# Shaping a minibinder against an AbrB family regulator

The target is an AbrB family transcriptional regulator from Thermoprotei, a group of archaea. Its binding site centres on the edge of a β-sheet and takes in part of the sheet's face, a neighbouring helix and nearby loops.

Target sequence: MKIREIVKVDSKGRITIPLVIREALDIREGMNVLLIADTSKKEVIVSPISQEAQLLEIEFEMEDRPGALAEVVSELARQGVDMIITRCTALKRGETAECLVVADVSKSTITTEKELEKLLNRLEPIRMVKVRSFQKSL

Starting sequence of the 80-residue minibinder: MSELLERGKKIPGVEVEIEEEEREDEDGEPYAVITLLIRHKGTIYRNYVYLEGPYAFDELKRMKPILEKWLEELIERLEQ

Computed backbone of the complex, before any changes:
Amino acid sequence: MKIREIVKVDSKGRITIPLVIREALDIREGMNVLLIADTSKKEVIVSPISQEAQLLEIEFEMEDRPGALAEVVSELARQGVDMIITRCTALKRGETAECLVVADVSKSTITTEKELEKLLNRLEPIRMVKVRSFQKSL
Amino acid sequence: MSELLERGKKIPGVEVEIEEEEREDEDGEPYAVITLLIRHKGTIYRNYVYLEGPYAFDELKRMKPILEKWLEELIERLEQ
């Protein structure tokens, strides 16, 4: 069943998720939501995430070759890092790819930005990595 | 993947969705997307992969066993 609501963006760029939608999706005060924007379609998906999630943003450059991404993702999975979003784009075709991973580390022994950067920098396809915590919006 | 999806659908209160797309964009660049979404008791488990570039289709093939393992582990947890 599809729910349709029209809401107004205010002067600070905010919208209120209507109550009927929050009830249908079980979105409650204090919960975090992930916003996934598709700029080509001019759409945004609002996805609730668990309160136990510990999200890190992993940005890296790697070799643009078959199998490079699978090596990186397999190591993350081996460490118990749960990948929610994986986005890779060839930056320089056949040479360098740029990737972004939104990861939940709540079930991993590796939970800090520095530890994760250290792990990933040891992988052969990795050329550069930066890991950040998500900043909460008011 | 089909067997895991059917196994997941047999779990009471579980909804399973999968979307997969392999295309070329407006400039002829290959891109591939796969989204796995599992709903159980108001909790959403999502795995979204977007790949763009000359190896996008090949990399998606390589990602599928990894996604299958993720799905299998999730299903095992939900069956308990």

All structures and outcomes here are computed predictions, and none has been checked by experiment.

In the starting model, the binder's third strand lies alongside the target's edge strand, with binder Y48, Y50 and E52 making backbone hydrogen bonds to target I84, T86, C88 and A90. The binder's second helix rests against the target loop containing P66 and G67 and the helix that follows it. Each variant adds one mutation to the incumbent, meaning the best design so far, and is compared with it.

## The paired strands and the adjoining helix

What happens when N47D puts an acid on the binder's third strand?

The mutation is expected to hurt, and the starting design remains the incumbent. Binder N47 forms a hydrogen bond to the backbone of target M83, whereas D47 only grazes target M83 and I84. Aspartate is close to asparagine in shape but lacks the amide group that can donate a hydrogen bond. That loss, perhaps together with a negative charge placed near target D82, is a likely explanation.

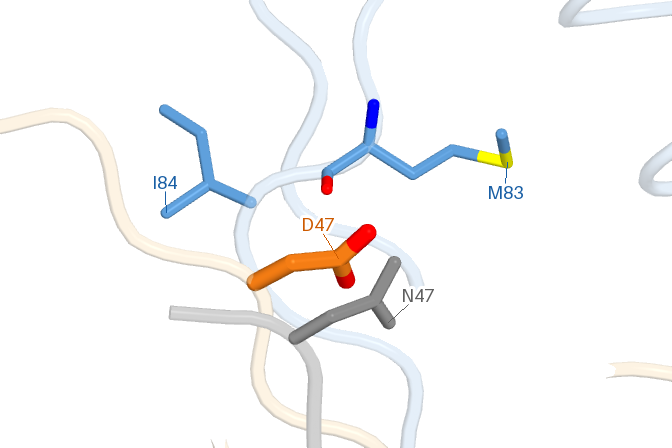
Binder mutation N47D, with the old side chain in gray, the new one in orange, and target M83 and I84 in blue. Each close-up shows one of several predicted models, with close polar atoms joined by dashes; some don't hold up in repeat predictions, and the text doesn't count them.

How does D58Q, which removes a charge from the binder's second helix, fare?

It is expected to make little difference and is not kept. Aspartate and glutamine alike only brush target P66, so the position seems too peripheral for this swap to matter. Elsewhere, binder Y50 gains a hydrogen bond to target K41, with no evident benefit.

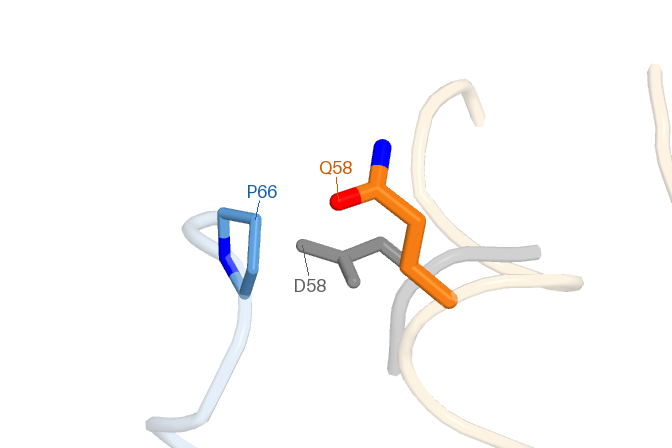
Binder mutation D58Q, shown with target P66.

What does L51Q do to the pairing between the binder's third strand and the target?

This variant is expected to hurt binding, so the leucine stays. Binder L51 nestles against target L69 and C88, spanning the target's helix and edge strand, while Q51 makes only glancing contact with them. The binder's helix also adjusts: its E59 gains contact with target L69 and hydrogen bonds to the backbone of target L69 and A70, but leaves target P66, and its R62 leaves target G67. The new bonds apparently cannot make up for placing a polar amide in a spot suited to a nonpolar side chain.

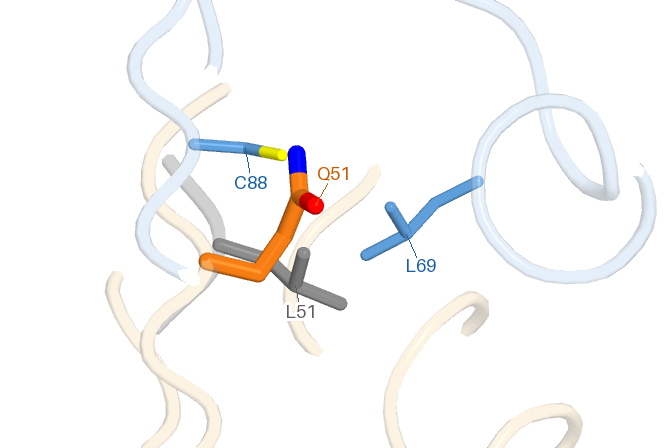
Binder mutation L51Q, shown with target L69 and C88.

What if binder position 47 takes a positive charge, through N47K?

N47K is expected to help, and this variant becomes the incumbent. Like the asparagine, K47 hydrogen-bonds to the backbone of target M83. It also lies against M83 and forms a salt bridge with target D82. Nearby, binder I66 shifts its contact from target A70 to S74.

Lysine offers a long hydrocarbon stem and a positively charged tip that can donate hydrogen bonds. Taken with the aspartate result, this suggests that the site favors a donor whose charge complements target D82.

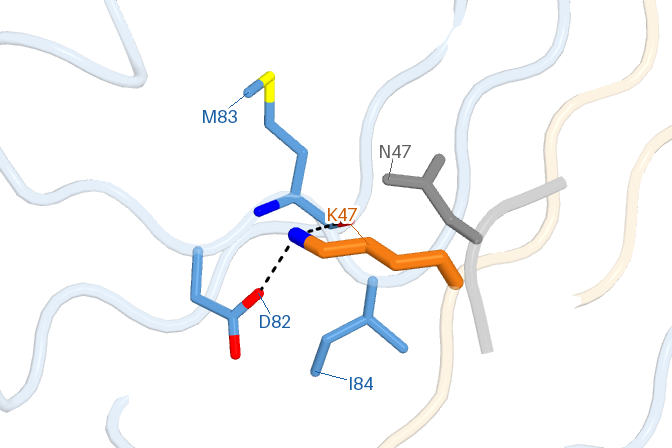
Binder mutation N47K, shown with target D82, M83 and I84.

## The binder's first strand and second helix

Does E21W, a large aromatic substitution on the binder's first strand, change the prediction?

Binding is expected to stay about the same, and the N47K design remains the incumbent. Neither the glutamate nor the tryptophan keeps up any contact with the target. A large ring can bury plenty of surface, but here it appears to have no partner to settle against.

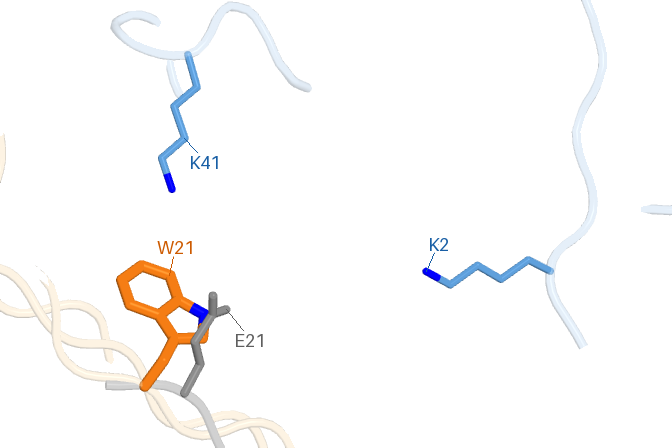
Binder mutation E21W, shown with target K2 and K41.

And what about E21Q at the same binder position?

This too is expected to be neutral and is set aside. Glutamine keeps roughly the shape of glutamate without its charge, and it likewise makes no lasting contact with the target. With an acid, an amide and an aromatic ring all faring alike, position 21 seems to contribute little to the interface.

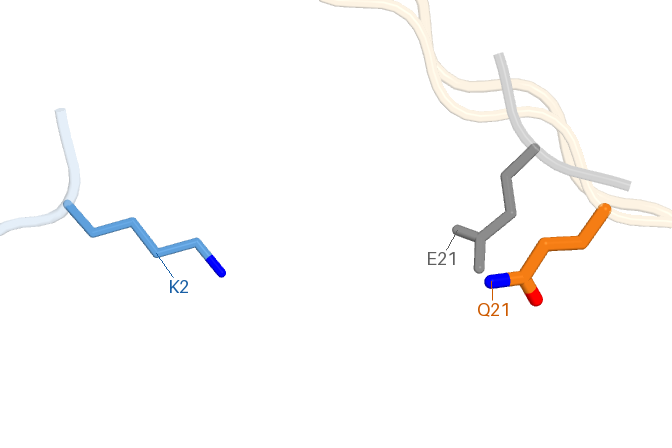
Binder mutation E21Q, shown with target K2.

What comes of R62Y, which puts a ring on the binder's second helix?

No real change is expected, so the arginine is retained. Binder R62 lies across target P66, G67 and A70, while Y62 covers only P66 and G67. Around it, binder D58 gains contact with target P66 and binder I66 with target A70, but binder L51 loses its contact with target L69. Either side chain can apparently cover this loop, and the surrounding gains and losses may cancel.

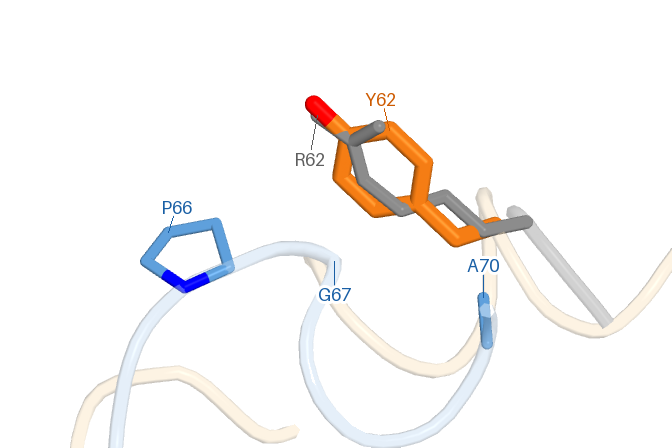
Binder mutation R62Y, shown with target P66, G67 and A70.

Does adding a hydroxyl group through F57Y, on the same helix, matter?

It is expected to neither help nor hurt, and it is not carried forward. Binder position 57 has no sustained contact with the target as either phenylalanine or tyrosine. A hydrogen bond does appear between binder R39 and the backbone of target A24, though the contacts do not explain how the mutation would cause it.

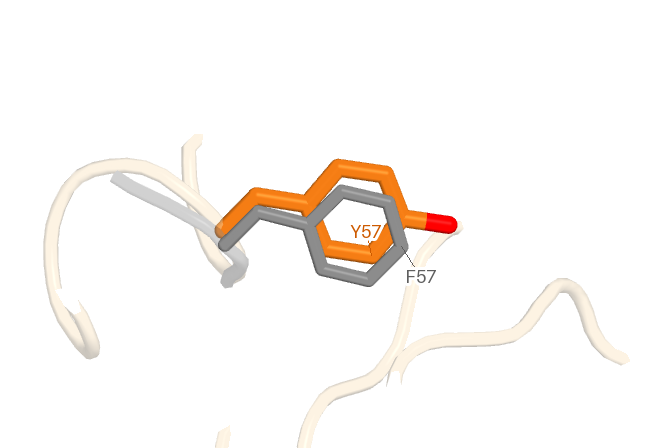
Binder mutation F57Y, with no target residue close enough to be drawn.

## The start of the binder's third strand

What follows when I44S replaces a branched nonpolar side chain with a small polar one?

The expected effect is negligible, and the incumbent keeps its isoleucine. Binder I44 leans on target P48, whereas S44 has no stable contact with the target. That contact therefore seems dispensable. The contrast with L51Q suggests that nonpolar contacts along this binder strand differ in how much they contribute.

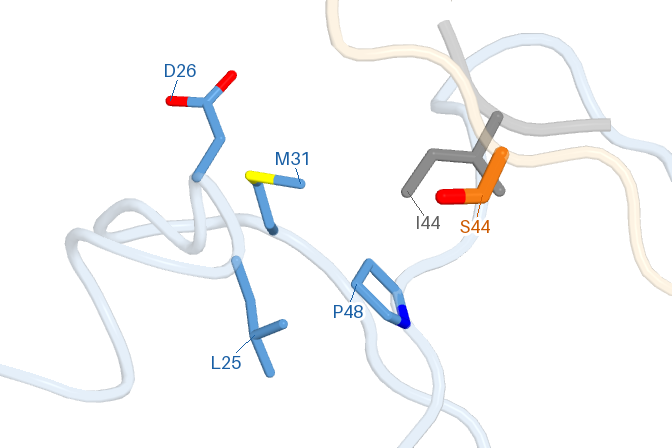
Binder mutation I44S, shown with target L25, D26, M31 and P48.

How does the design respond to R46Y, a little further along that strand?

This mutation is expected to help, and the new incumbent carries both R46Y and N47K. Binder R46 hydrogen-bonds to target S47 and rests against target I84. Y46 gives up those contacts and settles instead on target L34 and I36, nonpolar residues in the target's sheet. Binder I44 also loses its contact with target P48.

A broad aromatic ring probably covers this hydrophobic patch well enough to outweigh the lost hydrogen bond. The same substitution was neutral at binder position 62, where the ring found no new partners, so the benefit seems to depend on the surface within reach.

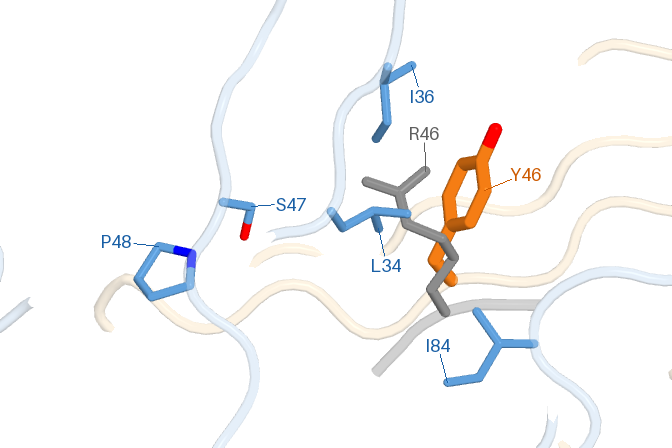
Binder mutation R46Y, shown with target L34, I36, S47, P48 and I84.

## Around the target's loops and across the binder's sheet

What is the effect of K61R, an exchange of basic residues on the binder's second helix?

It is expected to leave binding much as it was, and the lysine stays. Neither side chain engages the target in a lasting way. Binder E59 gains contact with target L69 while binder R62 loses contact with target P66, a rearrangement that appears to carry little weight.

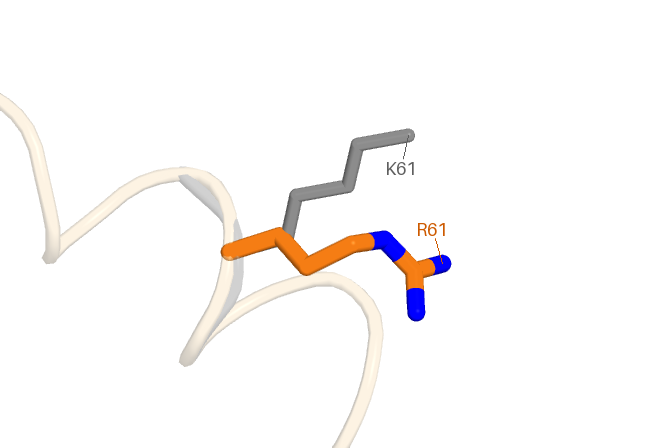
Binder mutation K61R, with no target residue near enough to be shown.

What happens when E29D shortens an acid on the binder's second strand?

Little change is expected, and the incumbent stands. Both E29 and D29 form a salt bridge with target R93, whose long, flexible side chain can presumably meet an acid of either length. As in the previous variant, binder E59 picks up target L69 and binder R62 lets go of target P66. Because the charge is preserved, this variant does not show how much the salt bridge itself is worth.

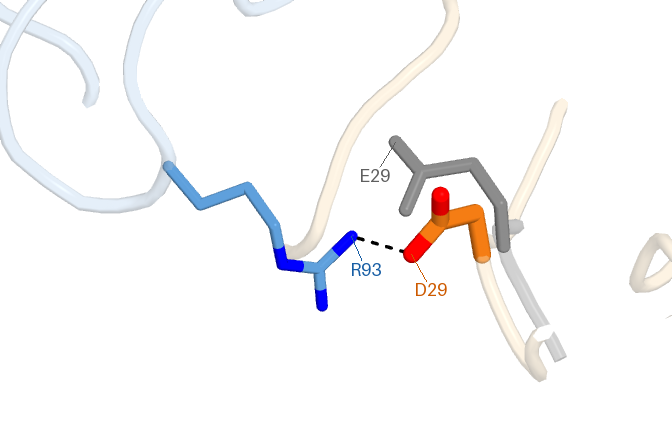
Binder mutation E29D, shown with target R93.

Does E17V, on the binder's first strand, make a difference?

The variant is expected to bind about as well as the incumbent and is not adopted. Valine generally suits β-strands, but neither it nor the original glutamate holds a contact with the target. Any effect on the binder's own fold does not show in the predicted interface.

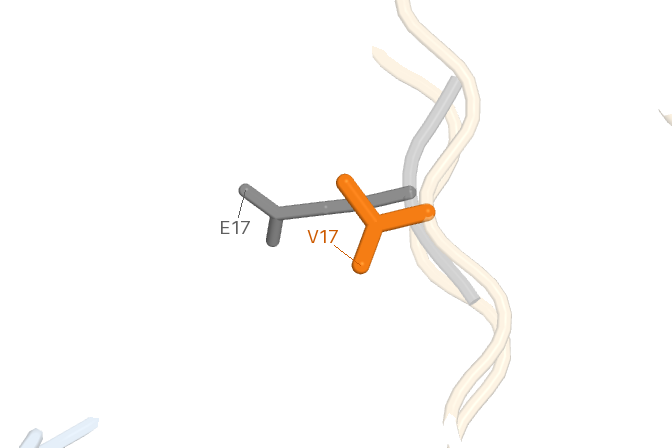
Binder mutation E17V, with no target residue close enough to appear.

What if E59A trims a side chain on the binder's second helix to a methyl group?

The mutation is expected to be roughly neutral, and the glutamate is kept. Binder E59 sits against target P66 and G67 and hydrogen-bonds to the backbone of target G67 and A68. A59 loses all of this and merely skims target L69, while binder R62 loses contact with target P66.

However, neighbouring binder D58 now contacts target P66 and hydrogen-bonds to the backbone of target G67. Acidic side chains suit the free backbone NH groups near the start of a helix, so D58 may partly stand in for E59. It is also possible that the original bonds simply add little.

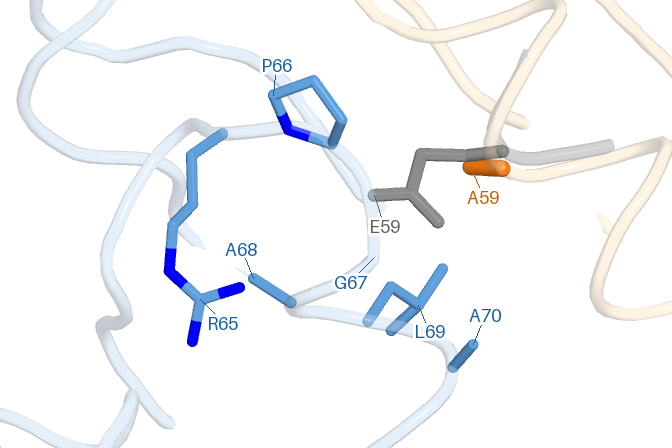
Binder mutation E59A, shown with the target stretch from R65 to A70.

How does Y48L, in the middle of the binder's paired strand, turn out?

No appreciable gain or loss is expected, so the tyrosine remains. Both residues make backbone hydrogen bonds with target I84 and T86 and lie against target I85. Leucine lacks the tyrosine's contact with target R87, and binder V49 loses its contact with target T86. The main job of this position is probably backbone pairing and covering target I85, which does not seem to require a ring.

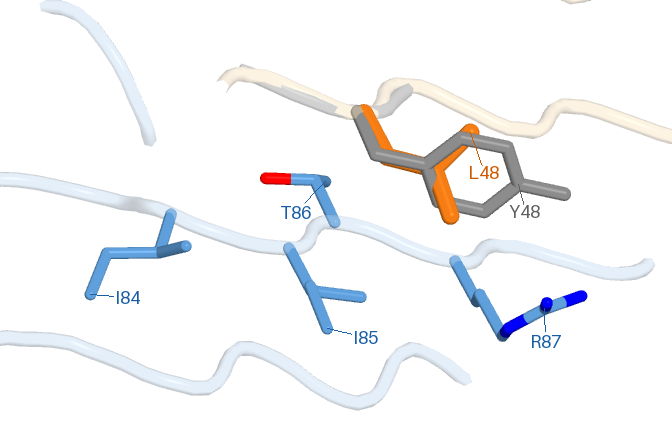
Binder mutation Y48L, shown with target I84, I85, T86 and R87.

Back at binder position 59, what does E59Q do by keeping the length and removing the charge?

Binding is again expected to be essentially unchanged, and the mutation is dropped. Q59 loses the glutamate's contacts with target P66, G67 and A68 and only lightly meets target M62, D64 and R65. This time no neighbour steps in. Together, the alanine and glutamine variants suggest that binder E59's hydrogen bonds are dispensable, however well placed they look.

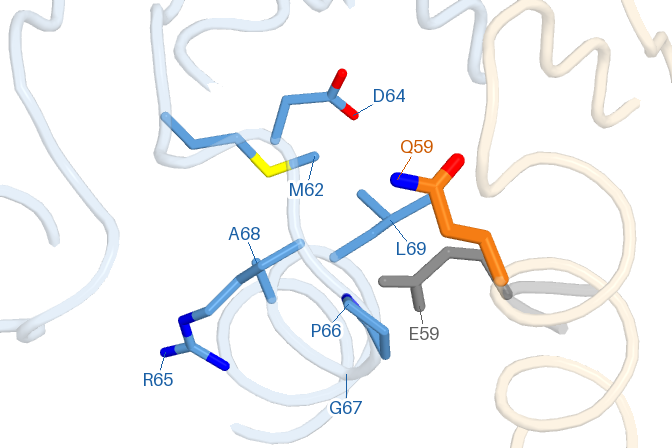
Binder mutation E59Q, shown with target M62 and the target stretch from D64 to L69.

What results from R39P on the binder's second strand?

The proline is expected to hurt, leaving the incumbent in place. Binder R39 makes only faint contact with target I45, P39 has no persistent target contact, and binder L37 gains contact with target I36. These small shifts do not explain the outcome. Proline lacks a backbone NH and restricts the chain's geometry, so it may disturb the binder sheet that supports the pairing strand.

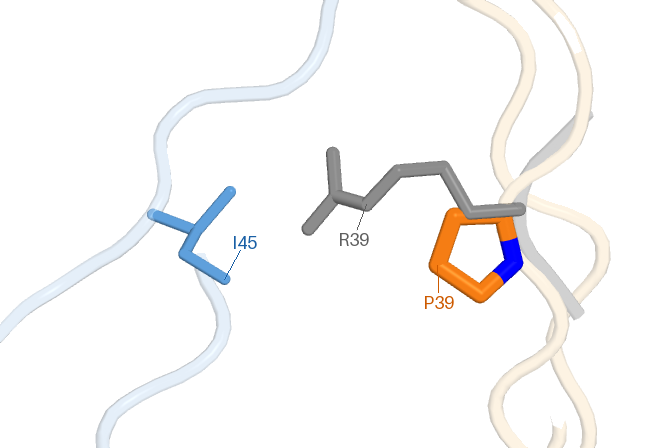
Binder mutation R39P, shown with target I45.

## The interface as a whole

The best design overall carries R46Y and N47K. Its predicted interface is far better than that of the starting design and is modelled with confidence.

Final sequence: MSELLERGKKIPGVEVEIEEEEREDEDGEPYAVITLLIRHKGTIYYKYVYLEGPYAFDELKRMKPILEKWLEELIERLEQ

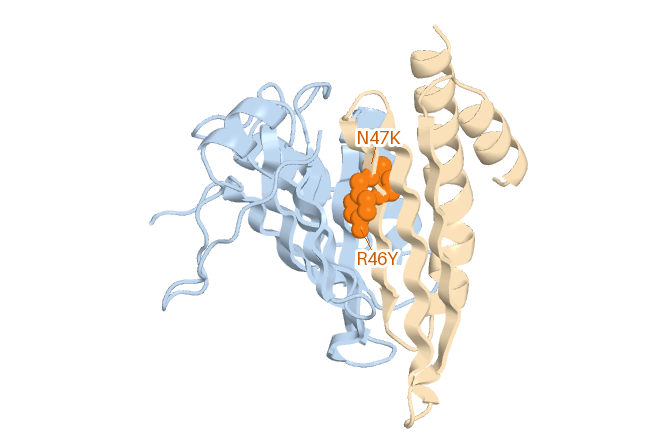
The whole final complex, with the target in pale blue, the binder in pale orange, and the changed binder side chains Y46 and K47 as orange spheres.

The predictions favor a binder that extends the target's sheet, pairing the backbone of binder positions 48, 50 and 52 with the target strand from I84 to A90. On that binder strand, they favor an aromatic ring at 46 to cover target L34 and I36, a long, positively charged donor at 47 to meet target D82 and M83, and a nonpolar side chain at 51 against target L69 and C88. Binder position 48 accepts either tyrosine or leucine.

Around this core, binder M63 and I66 provide nonpolar cover for the target's helix, and binder P54 and Y55 meet its loops, although no variant tests these positions. Either acid at binder position 29 can pair with target R93. Binder positions 44, 58, 59 and 62 tolerate the substitutions tried, and changes at 17, 21, 57 and 61, which lack lasting target contacts, bring no predicted gain. The predictions argue for avoiding an acid at binder position 47, a polar side chain such as glutamine at 51, and a proline at 39 in the supporting strand.